# Refining a minibinder against an ACT domain-containing protein

An exposed leucine, just after a proline at the start of a helix, marked the binding site on this ACT domain-containing protein from a Clostridiaceae bacterium. More leucines and several acidic residues followed along the helix, with a strand nearby.

Target sequence: MTNKNREKFYLIEKNACPEVFRKVIKVKDGIRKKYYPSINQAVKEVGISRSAYYKYHKSVYTYQGSDLDSIDIFNIISEIDLVSPLDVLLIFDENSAKIISIQQSPVTRGMSTIQIICRNLFKSRADKIIQSLQKINGIIQVNHNAIRG

Starting minibinder, 93 residues: MRSVEISRDDLRRLVRALMSERPEATMGRTDTDDRPTYILRVKSADGSPVPITFQRDPDRPDRFVARVAPELLPWFRRVLSRHGLARIRLRPD

This is the structural model for those sequences.
Amino acid sequence: MTNKNREKFYLIEKNACPEVFRKVIKVKDGIRKKYYPSINQAVKEVGISRSAYYKYHKSVYTYQGSDLDSIDIFNIISEIDLVSPLDVLLIFDENSAKIISIQQSPVTRGMSTIQIICRNLFKSRADKIIQSLQKINGIIQVNHNAIRG
Amino acid sequence: MRSVEISRDDLRRLVRALMSERPEATMGRTDTDDRPTYILRVKSADGSPVPITFQRDPDRPDRFVARVAPELLPWFRRVLSRHGLARIRLRPD
């Protein structure tokens, strides 16, 4: 059979997405987060019909992974007396990195570990972020891994 | 709630001072891409988490606004005093 798997899904930016699909996602999210006790209440509160929800609920998803795009994972160890996690986050934001996850360990013996995951980060941009981090007194280690789609 | 406008350099000193006095505090960030809020989560005396938030001024990129909940104000002022940041003036938000 043909190239069916290559055209299984399209990616659409949230703001360009038709309202009905955005509402389907809102219902799925609300059920998962237990904001609503039932699908009937969720669709009523969100403002779509049950039939529209069931028509699309298995066809519309949020894109949160690297199925088609790159993911960059940074693990950064720092001395908190010299540099804070905020200093690290500002470097990523000032380089226009699309941060999708931030995980921080509690400070232990004056050391902090922060993991930052970015999506669709160009290699040149990742290199600039690493160079900027390595220039800061108090950054002990910067580990970077890229996963290409 | 009280707020203060601060320079980036003072923000760095302030955050380090706050975390040095509360080593259990963690820094978070909202998922908004265009104007994130940085969130320092501090446990109050009764153990409940209380946020201090920081947001960049959209018109002055080297300036930030810190917002402090009333229950943290006495401690926040003590941190400012102890760490040479007493020049920072809190305002009603």
């Amino acid at each position: 059979m043909t190239n069916k798997n290559r055209e299984k899904f399209y990616l659409i930016e949230k703001n360009a997405c038709p309202e009905v699909f955005r509402k389907v996602i809102k219902v799925k999210d609300g059920i998962r987060k237990k904001y609503y006790p039932s699908i009937n209440q969720a669709v009523k509160e969100v403002g779509i019909s049950r039939s529209a929800y069931y028509k699309y609920h298995k066809s519309v998803y949020t894109y949160q992974g690297s199925d088609l795009d790159s993911i960059d994972i940074f693990n950064i160890i720092s001395e908190i007396d010299l540099v804070s996690p905020l200093d690290v986050l500002l470097i990523f934001d000032e380089n226009s990195a699309k941060i999708i996850s931030i995980q921080q360990s509690p400070v232990t013996r004056g050391m902090s570990t922060i993991q930052i995951i970015c999506r669709n980060l160009f290699k040149s941009r990742a290199d600039k972020i690493i160079q900027s981090l390595q220039k800061i007194n108090g950054i002990i280690q910067v580990n970077h891994n890229a996963i290409r789609g | 709630m009280r707020s203060v406008e601060i320079s980036r350099d003072d923000l760095r000193r302030l955050v380090r001072a706050l975390m040095s006095e509360r080593p259990e505090a963690t820094m978070g960030r909202t998922d908004t891409d265009d104007r994130p809020t940085y969130i320092l989560r501090v446990k109050s005396a009764d153990g409940s988490p209380v946020p201090i938030t920081f947001q960049r001024d959209p018109d002055r990129p080297d300036r930030f606004v810190a917002r402090v909940a009333p229950e943290l104000l006495p401690w926040f002022r003590r941190v400012l005093s102890r760490h040479g940041l007493a020049r920072i003036r809190l305002r009603p938000d």

That leucine, target Leu86, lay against binder Leu11, Val15, Met27 and Tyr38, while binder arginines paired with target Asp87, Asp93 and Glu94. Every structure here was predicted, and every verdict on binding was computed from those structures rather than measured. Each step made one replacement in the working design, meaning the best binder so far.

## 1. Tyr38→Gln

Tyr38→Gln, in the binder's third strand, likely made a far poorer binder than the working design and was discarded. The tyrosine had rested against target Leu86, Leu89 and Leu90 and hydrogen-bonded to Asp93. The variant could not be placed reliably on the target, so its contacts were unknown. A flexible, polar amide was probably a poor substitute for a ring among leucines.

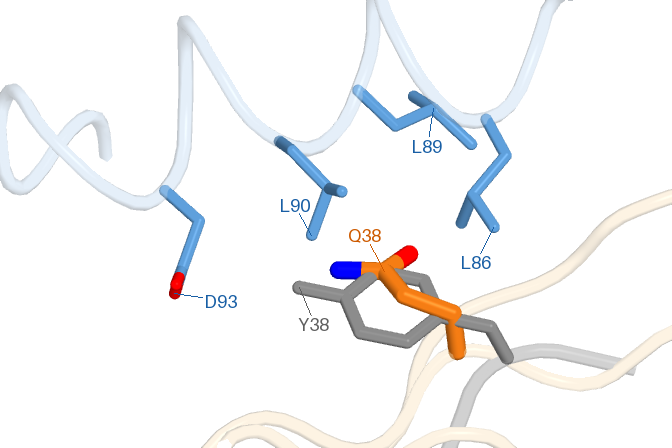
Tyr38→Gln beside target Leu86, Leu89, Leu90 and Asp93, with the old side chain gray, the new one orange and target residues blue. Each close-up shows one of several predicted models, with close polar atoms joined by dashes; the text follows the consensus of the predictions, so the two can differ.

## 2. Arg16→Tyr

For the binder carrying Arg16→Tyr in its first helix, predicted association was disfavored relative to the working design. Arginine had hydrogen-bonded to the backbone of target Leu82 and lain against Leu82 and Val83. Tyrosine met target Ile80 and Asp81 instead. Binder Val15 gained contact with target Ser84, but binder Arg12 lost its salt bridge to target Asp87. The new packing apparently did not repay the lost polar bonds, and arginine stayed.

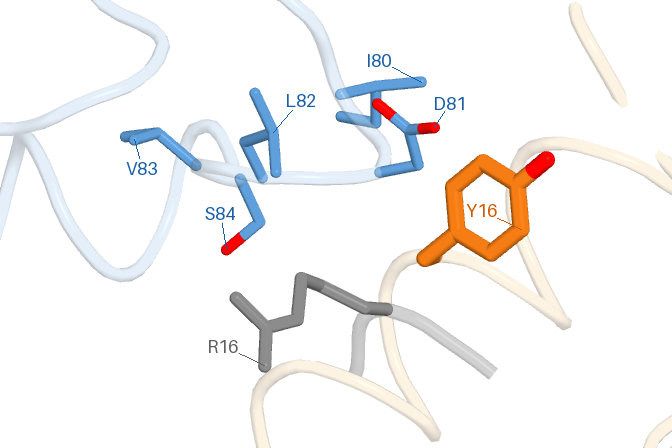
Arg16→Tyr with the target stretch from Ile80 to Ser84.

## 3. Pro23→Ile

In the Pro23→Ile variant, the modelled bond with the target was much weaker than in the working design. This binder loop proline had only grazed target Val107, and no trustworthy arrangement emerged with isoleucine. So slight a contact did not explain the loss, though the branched side chain may have disturbed the loop. Proline was retained.

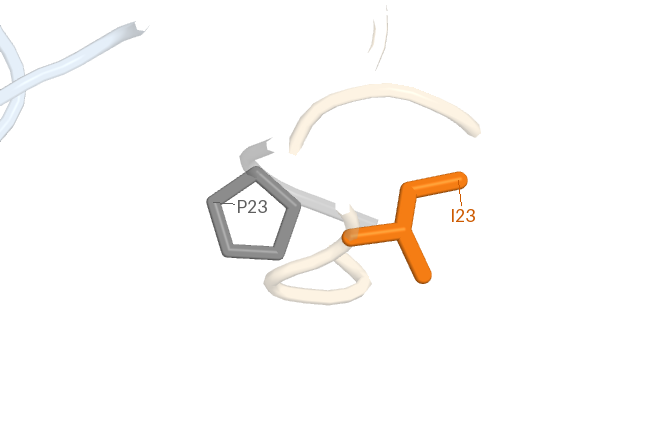
Pro23→Ile, with the variant laid onto the earlier design's pose and no target residue close enough to draw.

## 4. Gly28→Phe

With Gly28→Phe, the binder's predicted hold loosened, and the replacement was dropped. Neither residue, in the binder's second strand, touched the target consistently, so contacts offered no explanation. Glycine fits cramped spaces and unusual backbone angles, and a bulky ring may have strained the binder itself.

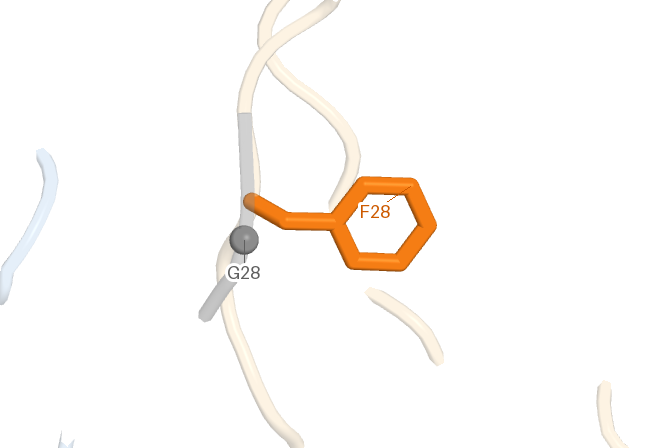
Gly28→Phe, with no target residue near enough to be shown.

## 5. Tyr38→Ala

Tyr38→Ala left the computed hold looser than in the working design, so tyrosine stayed. Alanine only brushed target Leu86 and Leu89, giving up Leu90 and the hydrogen bond to Asp93. Binder Met27 also lost its backbone hydrogen bond to target Gln104, and binder Arg56 switched from target Glu94 to Asp93. A methyl group seemed too small to cover the leucine patch.

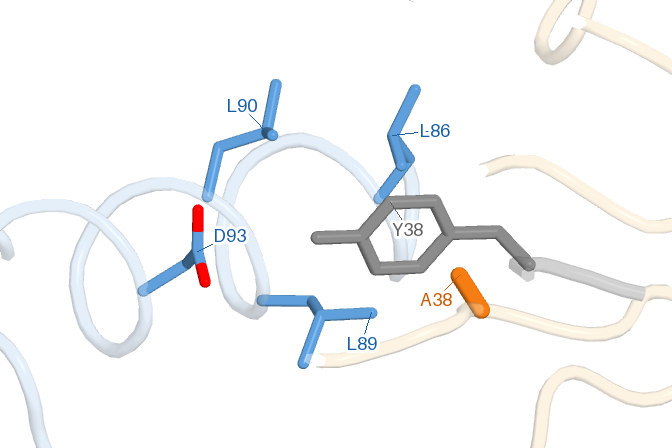
Tyr38→Ala with target Leu86, Leu89, Leu90 and Asp93.

## 6. Pro23→Tyr

For Pro23→Tyr, the binding prediction was about unchanged relative to the working design. Where the binder's proline had skimmed target Val107, tyrosine settled against Ile80, and binder Arg16 gained contact with target Asp81. The loop could evidently accommodate a large residue, but added contact brought no clear benefit. The replacement was not kept.

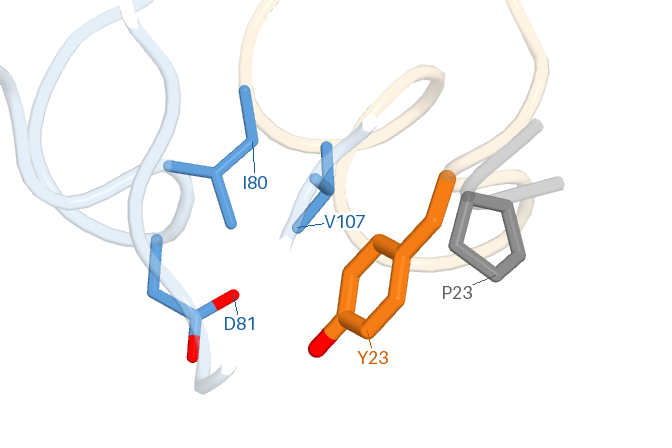
Pro23→Tyr with target Ile80, Asp81 and Val107.

## 7. Arg12→Gln

Arg12→Gln, in the first helix, likely made a better binder than the working design and was carried forward. Arginine had formed a salt bridge with target Asp87. Glutamine hydrogen-bonded to that aspartate, while binder Arg16 took over the bridge. Binder Pro36 also reached target Asp93, although binder Arg8 left target Leu90. A neutral donor may have eased crowding between positive charges, letting neighboring helix turns share the aspartate.

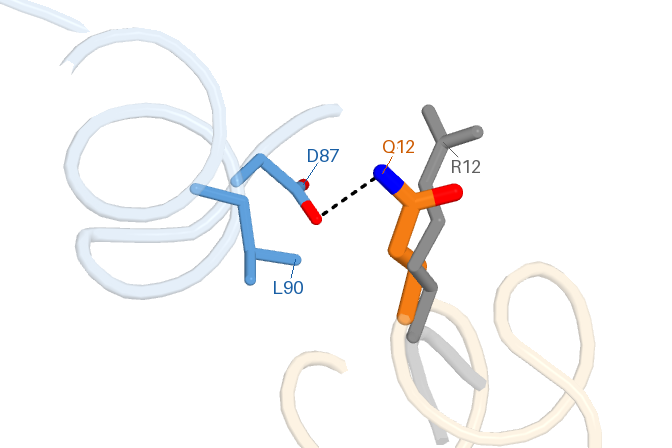
Arg12→Gln with target Asp87 and Leu90.

## 8. Arg16→Glu

For the binder carrying Arg16→Glu, modelled association was strongly disfavored relative to the working design. Glutamate hydrogen-bonded to the backbone of target Val83 and touched Val83 and Ser84, but it put a negative charge beside Asp87, the arginine's salt-bridge partner. Turning attraction into repulsion probably outweighed the packing gained by binder Arg8 and Val15. Arginine remained.

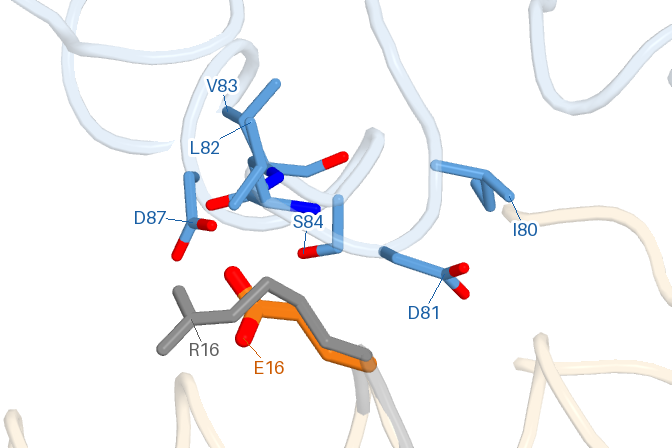
Arg16→Glu with target Ile80 through Ser84, and Asp87.

## 9. Arg29→Tyr

In the Arg29→Tyr variant, the predicted bond was about as strong as in the working design. From the binder's second strand, arginine had contacted target Leu89, Ile99 and Ile102 and paired with Asp93. Tyrosine kept only Ile99. Among other shifts, binder Arg56 bridged to target Asp93, and binder Arg8 and Gln12 met target Leu90, which may have compensated. The replacement was not adopted.

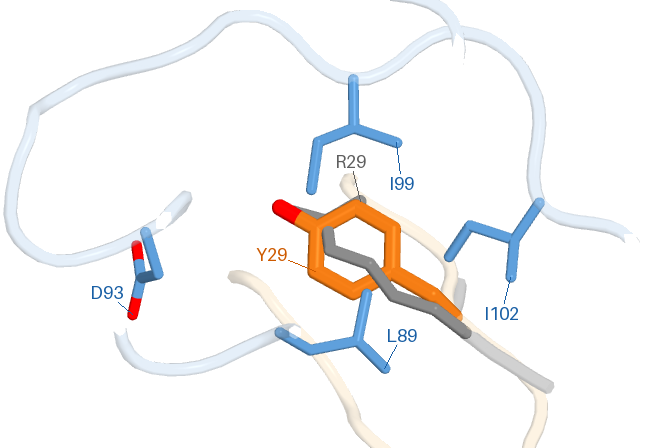
Arg29→Tyr with target Leu89, Asp93, Ile99 and Ile102.

## 10. Phe64→Leu

With Phe64→Leu, the binder's computed hold loosened sharply, and phenylalanine stayed. The ring, on the binder's fifth strand, had leaned on target Leu90. The leucine variant yielded no dependable complex, leaving the cause unresolved. A result like this could not by itself establish that the original contact was essential.

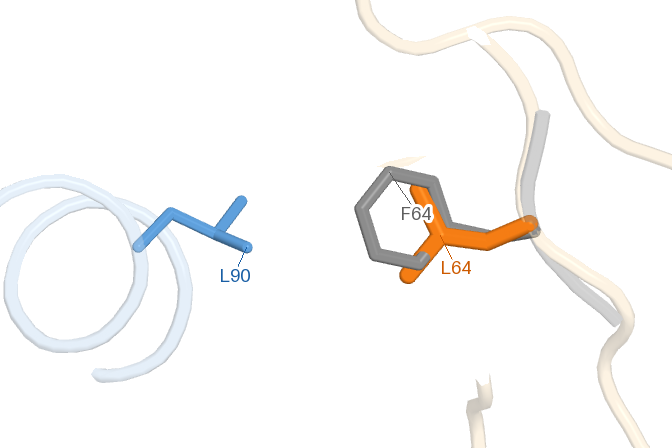
Phe64→Leu with target Leu90.

## 11. Leu11→Glu

Leu11→Glu left the expected hold looser than in the working design and was rejected. From the binder's first helix, glutamate still touched target Leu86 and added a hydrogen bond to Ser84, but its charge sat near Asp87. Binder Arg16 abandoned target Asp87 for Asp81, and binder Val15 lost target Leu86. An acid seemed ill suited to a spot between a leucine and an aspartate.

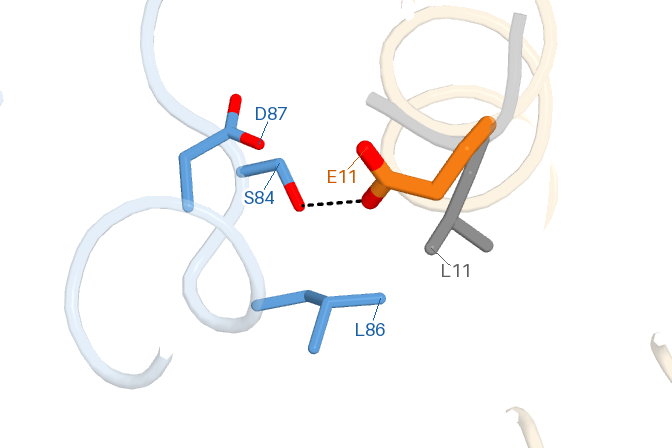
Leu11→Glu with target Ser84, Leu86 and Asp87.

## 12. Thr26→Arg

For Thr26→Arg, the binding prediction improved, and the replacement joined Gln12 in the working design. Threonine, in the binder's second strand, had scarcely reached target Gln104, whereas arginine lay against it. Binder Arg8 and Gln12 also gained contact with target Leu90. No new salt bridge appeared, so the longer reach may have mattered more than the charge.

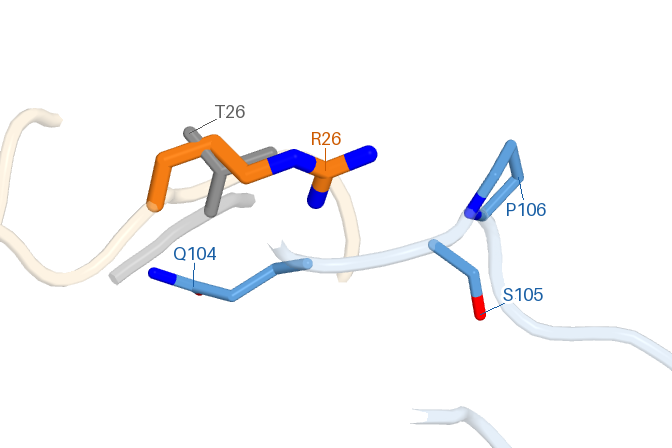
Thr26→Arg with target Gln104, Ser105 and Pro106.

## 13. Tyr38→Phe

Tyr38→Phe gave a binder likely on par with the working design and was not carried forward. Phenylalanine lost the hydrogen bond to target Asp93 but still covered Leu86, Leu89 and Leu90, while binder Arg56 gained a bridge to that aspartate. Read alongside glutamine and alanine, this suggested that the ring mattered more than its hydroxyl.

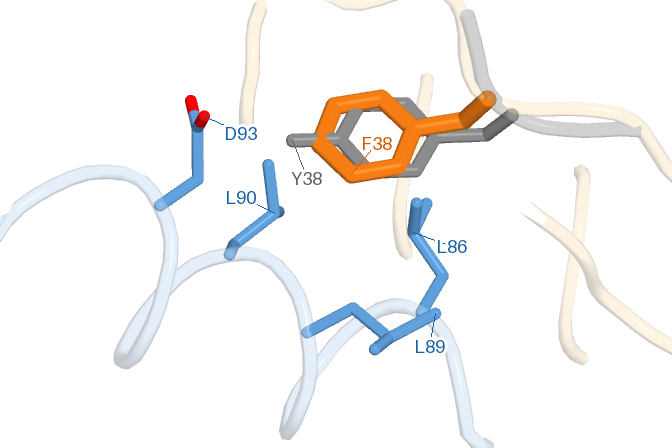
Tyr38→Phe with target Leu86, Leu89, Leu90 and Asp93.

## 14. Phe64→Ser

For the binder carrying Phe64→Ser, predicted association was roughly level with the working design, which kept phenylalanine. Serine made no lasting target contact, binder Arg8 slipped off target Leu90, and binder Arg56 lost target Glu94. The ring thus appeared dispensable here. The contacts did not explain why serine was tolerated when leucine was not, and the two had been tried in slightly different working designs.

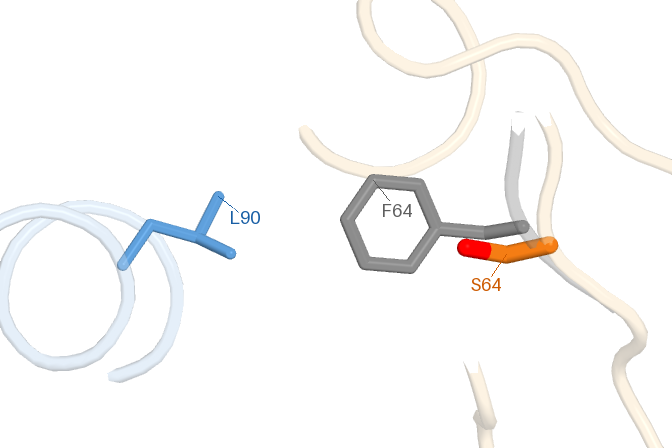
Phe64→Ser with target Leu90.

## 15. Val65→Leu

In the Val65→Leu variant, the modelled bond was about as strong as in the working design. Neither side chain at this position in the binder's fifth strand engaged the target steadily. A conservative change outside the contact surface plausibly had little to alter, and valine remained.

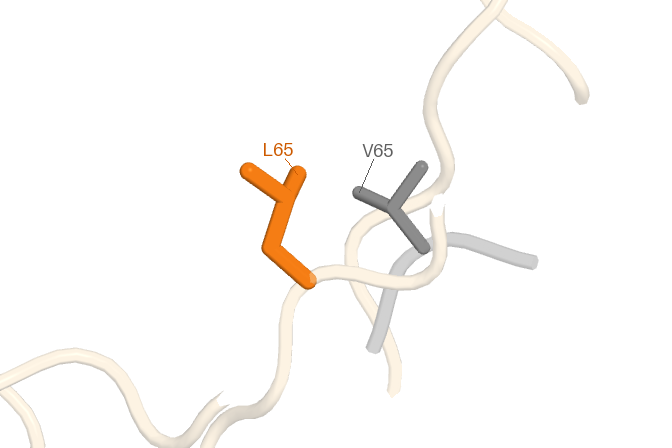
Val65→Leu, with no target residue within drawing distance.

## 16. Arg56→Lys

With Arg56→Lys, the binder's predicted hold tightened, and lysine entered the working design. Arginine, on the binder's fourth strand, had formed a salt bridge with target Glu94, yet lysine found no steady partner. Binder Gln12 and Arg16 also lost packing against target Asp87 and Val83, respectively. These losses did not account for the gain, a reminder that a visible salt bridge need not be a net benefit.

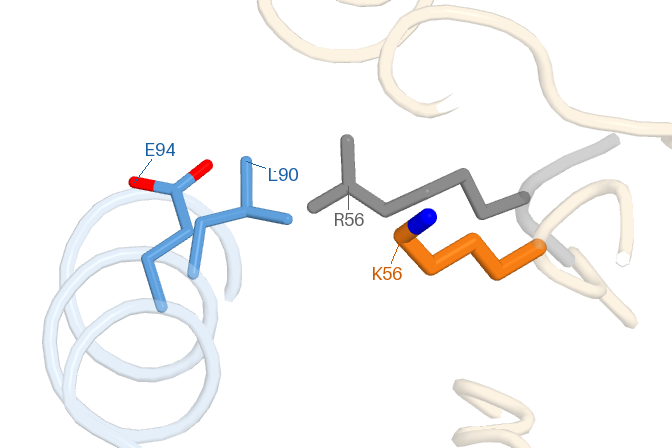
Arg56→Lys with target Leu90 and Glu94.

## 17. Arg29→Ala

Arg29→Ala left the computed hold far looser than in the working design and was discarded. Arginine had spanned target Leu89, Asp93 and Ile99, forming a salt bridge with the aspartate, while alanine merely grazed Ile102. Binder Lys56 picked up target Asp93, but binder Pro36 lost its contact there and binder Tyr38 its hydrogen bond. Since tyrosine had been tolerated, lost bulk was a likelier cause than lost charge alone.

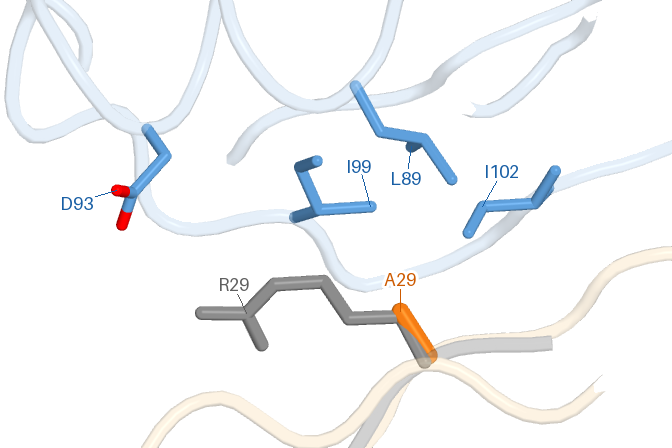
Arg29→Ala with target Leu89, Asp93, Ile99 and Ile102.

## The resulting design

The best design combined Arg12→Gln, Thr26→Arg and Arg56→Lys. It was predicted to bind far better than the starting minibinder, with a confidently modelled interface.

Final sequence: MRSVEISRDDLQRLVRALMSERPEARMGRTDTDDRPTYILRVKSADGSPVPITFQKDPDRPDRFVARVAPELLPWFRRVLSRHGLARIRLRPD

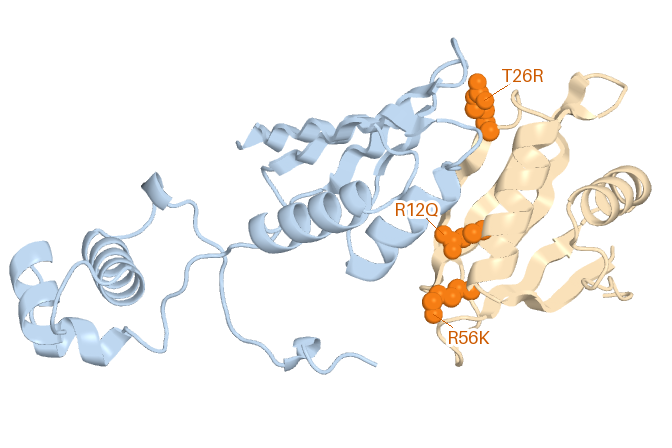
The whole final complex, with the target pale blue, the binder pale orange and the side chains that differ from the start as orange spheres.

## What this target wants from a binder

The predictions favored nonpolar cover over target Pro85, Leu86, Leu89 and Leu90. An aromatic ring at binder position 38, either tyrosine or phenylalanine, was central, accompanied by binder Leu11, Val15, Met19 and Met27. Binder position 29 called for a large side chain, arginine or tyrosine, reaching target Ile99.

Around that patch, the favored design met target Asp87 with neutral Gln12 and positive Arg16, target Glu94 with Arg8, and target Gln104 with the long Arg26 and the backbone of Met27. Lysine was preferred to arginine at binder position 56, for reasons unclear.

On the binder, the predictions argued against acids at positions 11 and 16, tyrosine at 16, alanine at 29, and alanine or glutamine at 38. They also disfavored isoleucine at 23, phenylalanine at 28 and leucine at 64, although the contacts did not show why.